# Fitting a nanobody to a charged helical surface

The site on this target, an HTH marR-type domain-containing protein, posed a problem of mixed chemistry. Its helices displayed acidic and basic side chains close together, with nonpolar ones among them. A group that suited one residue could repel its neighbor, and any buried charge needed a partner to replace the water it shed.

A series of nanobody mutants was ranked, each against the baseline, meaning the best design up to that point. Every structure and every effect on binding was computed rather than measured.

Target sequence: MLVKQQAVRPAGLTVAQYAALLVLNDHPGVSAAELARRCRVTPQTMTTILRNLEAADLIVRVPHEVHRNVLETRLTEAGRAAFEVADERASAVERRLADEFSAEERETLRALLARCSKVLTEQA

Starting nanobody: QVQLQESGGGLVQPGSSLRLSCAASGFNFEHARMAWVRQAPGKGPEWVSSINSSGSDTWYATSVKGRFSISRDNPSKTLYLQMNSLRPEDSAVYYCAREISLFLLGEYLYRGQGTQVTVSS

The two are predicted to dock like this:
Amino acid sequence: MLVKQQAVRPAGLTVAQYAALLVLNDHPGVSAAELARRCRVTPQTMTTILRNLEAADLIVRVPHEVHRNVLETRLTEAGRAAFEVADERASAVERRLADEFSAEERETLRALLARCSKVLTEQA
Amino acid sequence: QVQLQESGGGLVQPGSSLRLSCAASGFNFEHARMAWVRQAPGKGPEWVSSINSSGSDTWYATSVKGRFSISRDNPSKTLYLQMNSLRPEDSAVYYCAREISLFLLGEYLYRGQGTQVTVSS
Repeated sequence: MLVKQQAVRPAGLTVAQYAALLVLNDHPGVSAAELARRCRVTPQTMTTILRNLEAADLIVRVPHEVHRNVLETRLTEAGRAAFEVADERASAVERRLADEFSAEERETLRALLARCSKVLTEQA
Repeated sequence: QVQLQESGGGLVQPGSSLRLSCAASGFNFEHARMAWVRQAPGKGPEWVSSINSSGSDTWYATSVKGRFSISRDNPSKTLYLQMNSLRPEDSAVYYCAREISLFLLGEYLYRGQGTQVTVSS
């Protein structure tokens, strides 16, 4: 998490904002409900994310042509540009890890980190 | 619905070439960073190569650099992997994938069913 947060921070994005922009890059026009499901956050959390992104001029929200009480969400040009910077930085981190460790080493590391997380959350 | 369909695999001898293709639909392919990933029996997935949305930048794992070439054709929504100088250690199922984001730990957002490449004398 910390490494991923550091990768997207220079683009001015939180990890949650980056995730929302990624889904919108791939699926323009999805509703806030669909976006929340794909980003695995509550609808309330997604509403806050979208409000902040809209205030920053990174997305636009427009009424659905048929269901006027549903908003479609799309990237602005500025939103696409910000996403591309963050996405390249995040992907570069992933590629460096892929080069440093074998597939077996990465699977072992993932399993060990999962065990650490389980132990730490159970000791609360 | 997102679909990624790989093709072009086969059984070949060491030193041979193969060209893999991947037909994509159901997402904004022309704006997506794409990757090839391979998985040998009993091993975890191994990143092979990535390409940015326009195709202007490409990246390769050290094990394949100089031998493999990734490319894309955005009008036809197709991703390619040219594999030259194939070695037995390149034998694996090759998957076309939407490149891993920060939120998909150890997994690709979308990937196909894969195409088998077997390099054997």

Numbering runs sequentially along each chain, without an antibody scheme. All swaps were in the binder.

## 1. R98K and S101M

In CDR3, R98 formed a salt bridge with target D26, while S101 grazed target Y18 and E94. Together the swaps gave a large predicted loss. No reliable pose emerged, and the effects of the two swaps could not be separated.

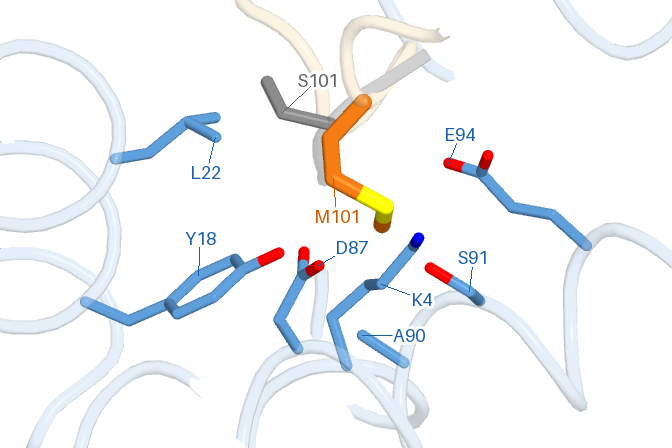
S101M near target Y18 and E94, with the old side chain in gray, the new one in orange and target residues in blue. These views use one predicted model apiece and draw its polar contacts as dashes; the text follows the consensus of the predictions, so the two can differ.

## 2. G26N and W59L

G26 in CDR1 brushed target H27, and W59 in CDR2 lay against target E88 and R95. A predicted loss followed. The mutant could not be placed with confidence. Leucine may have covered less surface than tryptophan, although G26N could also have contributed.

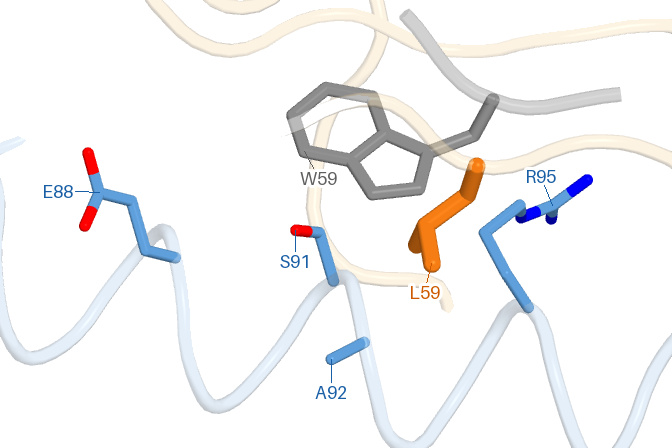
W59L beside target E88, S91 and R95.

## 3. Y110K

Y110 in CDR3 hydrogen-bonded to target H27 and R38. Lysine brought a predicted loss and left the binding mode uncertain. It probably could not reproduce the tyrosine's bonding geometry, and its positive charge would have been unwelcome near target R38.

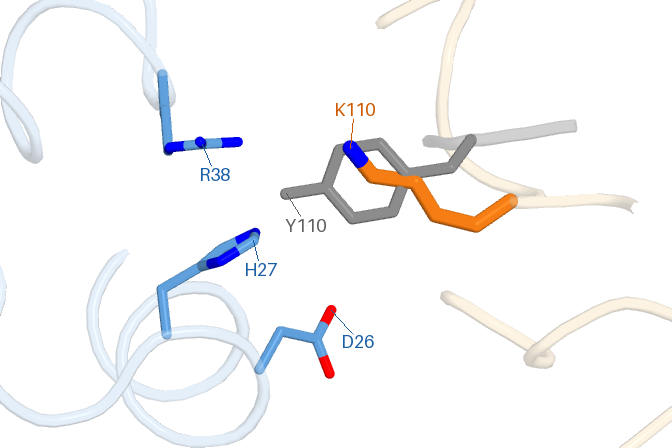
Y110K with target D26, H27 and R38.

## 4. S53G and R98K

S53 in CDR2 made glancing contact with target E84, and R98 paired with target D26. The predicted loss was large, with no dependable pose. Mutant 1 had also carried R98K, which cast suspicion on that swap without isolating it.

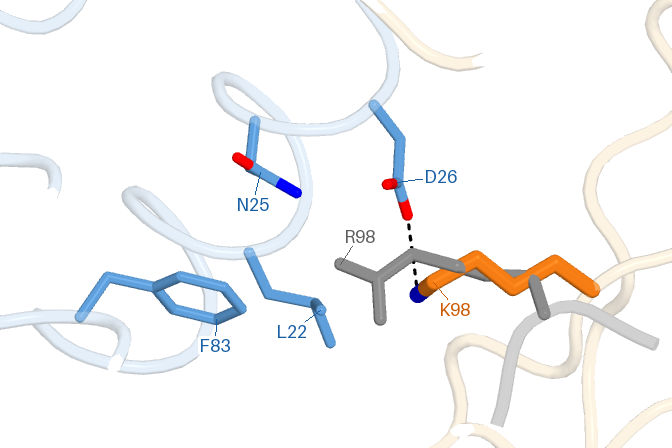
R98K near target L22, N25 and D26.

## 5. F27I

F27 in CDR1 only skimmed target D26 and H27. The swap produced a predicted loss, and the complex was poorly defined. Such faint contacts did not explain the result; perhaps the ring supported the shape of CDR1.

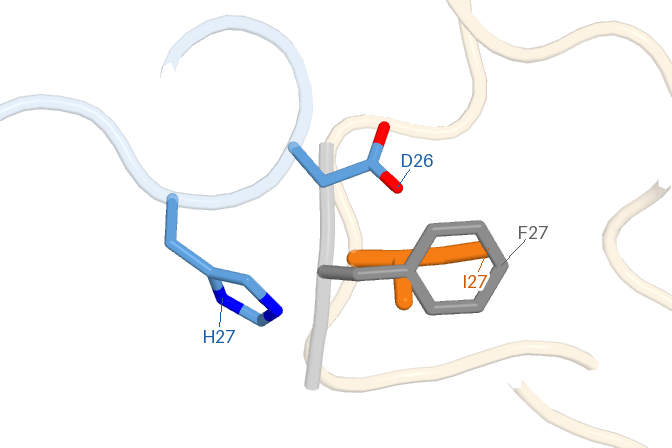
F27I next to target D26 and H27.

## 6. S53D

Binder S53 sat at the fringe of the interface, just reaching target E84. Aspartate gave a predicted gain, and this mutant became the baseline. D53 formed a salt bridge with target R80, which may have outweighed repulsion from nearby E84. Elsewhere, the binder's framework residue T62 gained a hydrogen bond to target D99.

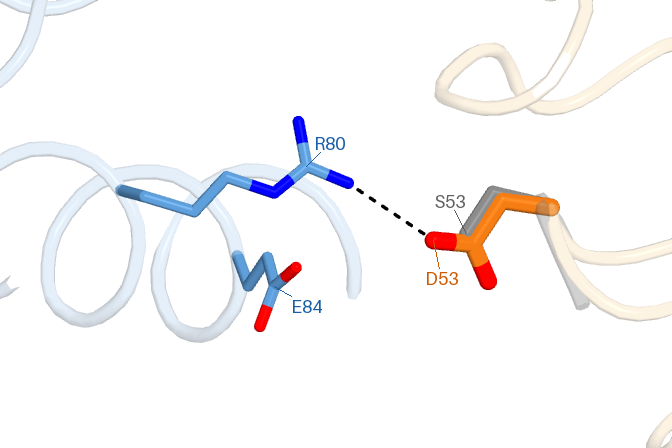
S53D with target R80 and E84.

## 7. D53I and Y110F

D53 paired with target R80 near the like-charged E84, while Y110, in this baseline's model, only brushed target D26, H27 and R38. The result was a large predicted loss. No trustworthy pose was available to show whether the missing carboxylate, the missing hydroxyl or both were responsible.

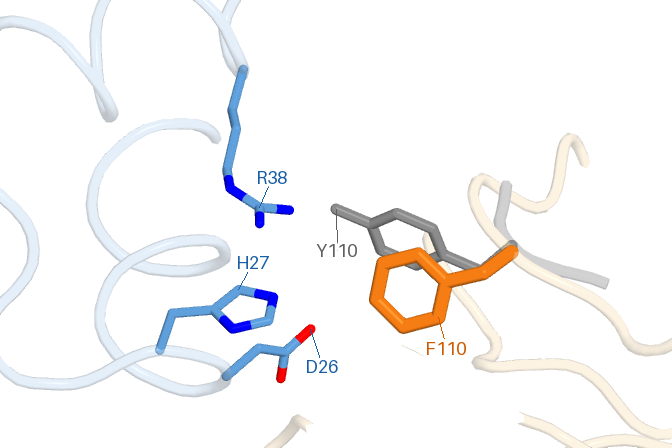
Y110F beside target D26, H27 and R38.

## 8. S101G

Binder S101 made only marginal contact with target K4 and E94. A predicted gain carried glycine into the baseline alongside D53. The G101 backbone hydrogen-bonded to target K4 and Y18, and binder L102 settled against Y18. Losing the side chain probably let the loop bend or approach closely enough to use its main chain.

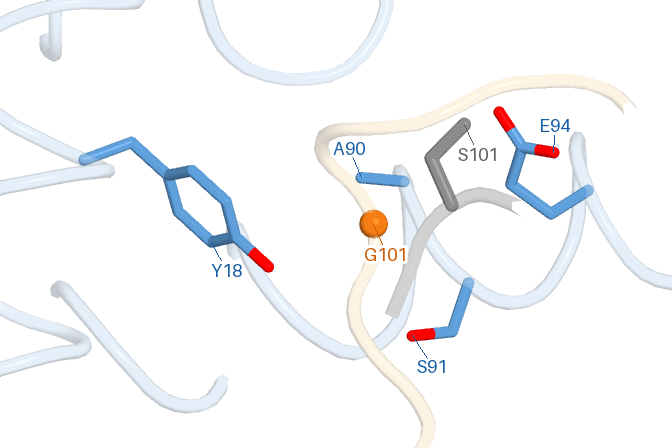
S101G near target Y18 and E94, with the old binder laid onto the new pose.

## 9. R98K

Binder R98 still held its salt bridge to target D26. On its own, the swap caused a large predicted loss, with no convincing pose. Lysine kept the charge, so the site probably depended on arginine's reach and its flat, hydrogen-bonding guanidinium group. This swap could have been enough to account for mutants 1 and 4.

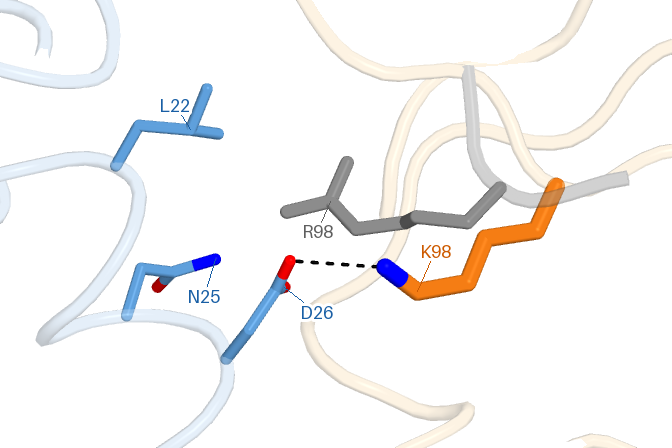
R98K with target L22, N25 and D26.

## 10. R33T

R33 in CDR1 formed salt bridges with target D87 and E88, hydrogen-bonded to S91 and rested against E88 and S91, close to the target's like-charged R95. Threonine led to a large predicted loss. Its placement was uncertain, but a short, neutral side chain presumably could not engage the acidic patch.

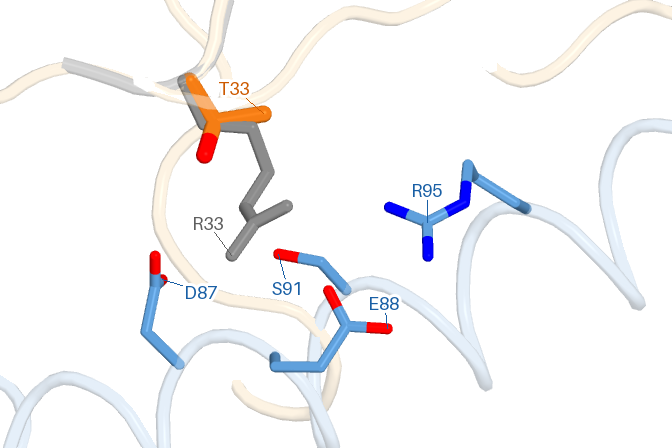
R33T near target D87, E88, S91 and R95, with the mutant laid onto the earlier design's pose.

## 11. R33G and Y110F

R33 engaged target D87, E88 and S91, and Y110 hydrogen-bonded to target H27 and R38. This pair showed a large predicted loss. G33 kept no consistent contact with the target, and F110, lacking a hydroxyl, merely grazed target D26 and H27. Either missing set of polar bonds could have mattered.

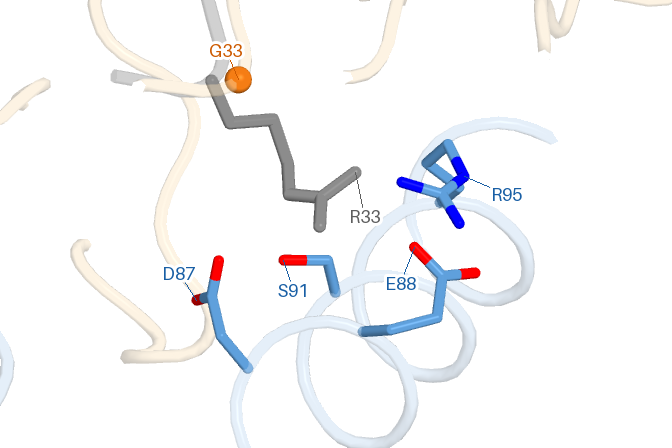
R33G with target D87, E88, S91 and R95.

## 12. I100S and F103G

In CDR3, I100 leaned on target L22, and F103 lightly touched target K4 and E94. The outcome was a predicted gain, and both swaps joined the baseline. S100 and G103 kept the same partners, while binder R33 added packing against target D87, and binder L102 against target L22. Reduced bulk may have let those residues seat more closely, though neither swap was tested alone.

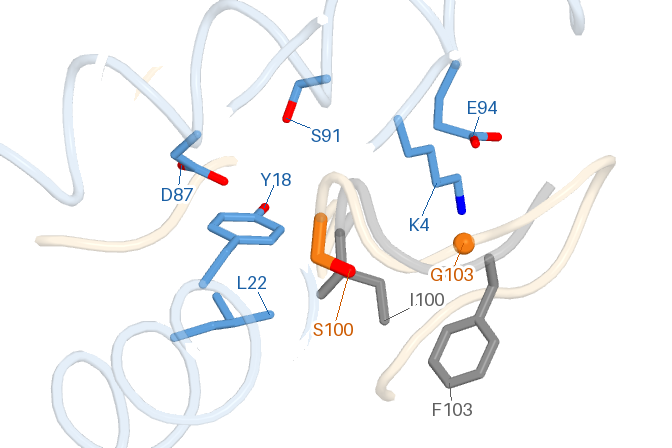
I100S and F103G with target K4, Y18, L22 and E94.

## 13. W59G

The ring of binder W59 rested on target E88 and R95. Removing it caused a large predicted loss. G59 made no lasting contact, and binder R33 lost its packing against target D87. The tryptophan therefore seemed both to supply contact surface and to steady its surroundings.

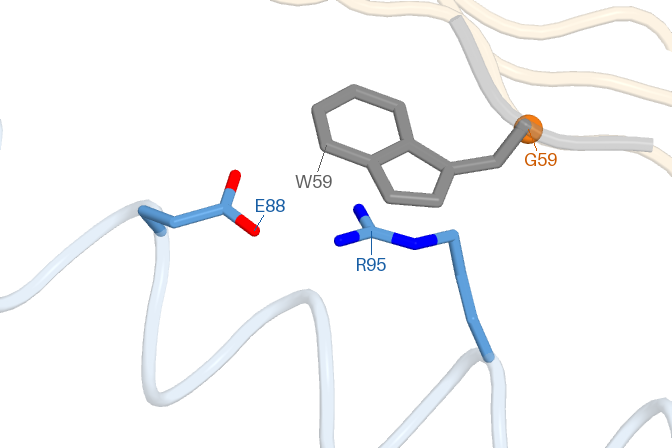
W59G beside target E88 and R95.

## 14. G101M and G106K

The G101 backbone hydrogen-bonded to target K4 and Y18, and G106, also in CDR3, just reached target R106. A large loss was predicted, and no clear pose resulted. Methionine may have crowded the loop, or lysine may have been repelled by target R106. Both swaps also reduced backbone freedom.

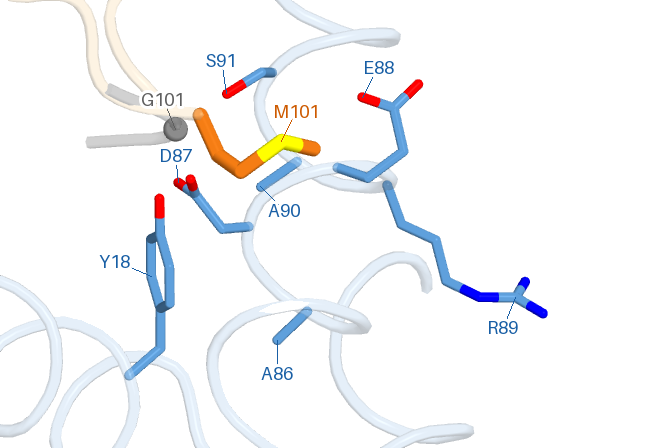
G101M near target Y18, D87, A90 and S91, with the mutant laid onto the earlier design's pose.

## 15. L105Q

L105 in CDR3 nestled against target R106, L109 and R110, and its backbone hydrogen-bonded to target E94. Predicted binding was essentially unchanged, so the baseline kept leucine. Q105 lay against target A98 and R106, while packing was lost between binder R33 and target D87 and between binder L104 and target K4. The contacts did not readily explain this tolerance.

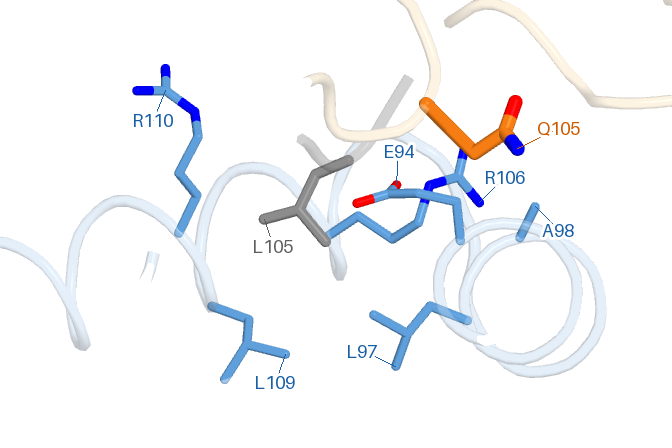
L105Q among target E94, A98, R106, L109 and R110.

## 16. W59D

Binder W59 covered target E88 and R95. With aspartate, the predicted loss was large. The nanobody adopted a different pose, in which D59 touched target A103 and formed salt bridges with target R106 and R110. Losing the ring and placing an acid near target E88 probably disfavored the original arrangement, and the new salt bridges evidently did not compensate.

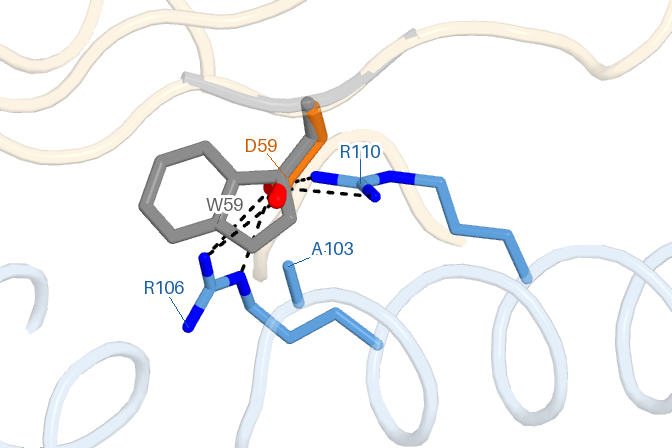
W59D near target A103, R106 and R110, with the old binder laid onto the new pose.

## The highest-ranked design

Mutant 12 ranked best, carrying S53D, I100S, S101G and F103G. It showed a large predicted gain over the starting nanobody, and its interface was modelled with moderate confidence.

Final sequence: QVQLQESGGGLVQPGSSLRLSCAASGFNFEHARMAWVRQAPGKGPEWVSSINDSGSDTWYATSVKGRFSISRDNPSKTLYLQMNSLRPEDSAVYYCARESGLGLLGEYLYRGQGTQVTVSS

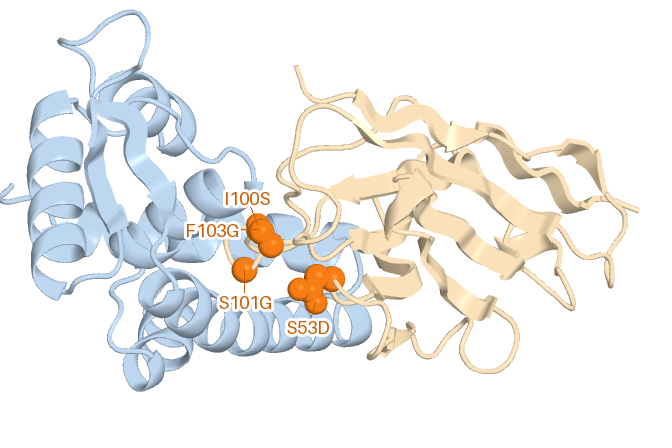
The whole final complex, with the target in pale blue, the binder in pale orange and the side chains that differ from the start as orange spheres.

## What the predictions favored

The predictions favored arginine at binder positions 33 and 98, the first facing target D87 and E88 and the second facing target D26. They also favored a broad tryptophan ring at 59 over target E88 and R95, tyrosine at 110 by target H27 and R38, and phenylalanine over isoleucine at 27. Aspartate was preferred to serine at 53, although its salt bridge to target R80 did not persist in the final model.

In CDR3, the preference was for glycine at 101, whose backbone bonded to target K4 and Y18, and for small residues at 100 and 103, taken as a pair. With these in place, binder L102 lay against target Y18, A19 and L22. Binder position 105 accepted either leucine or glutamine.

The swaps to avoid, by these predictions, were those that shortened either arginine, even to lysine at 98, removed the ring at 59, put lysine at 110, or added bulk at 101 and 106 together. On this charged surface, reach and shape appeared to matter alongside the sign of a charge.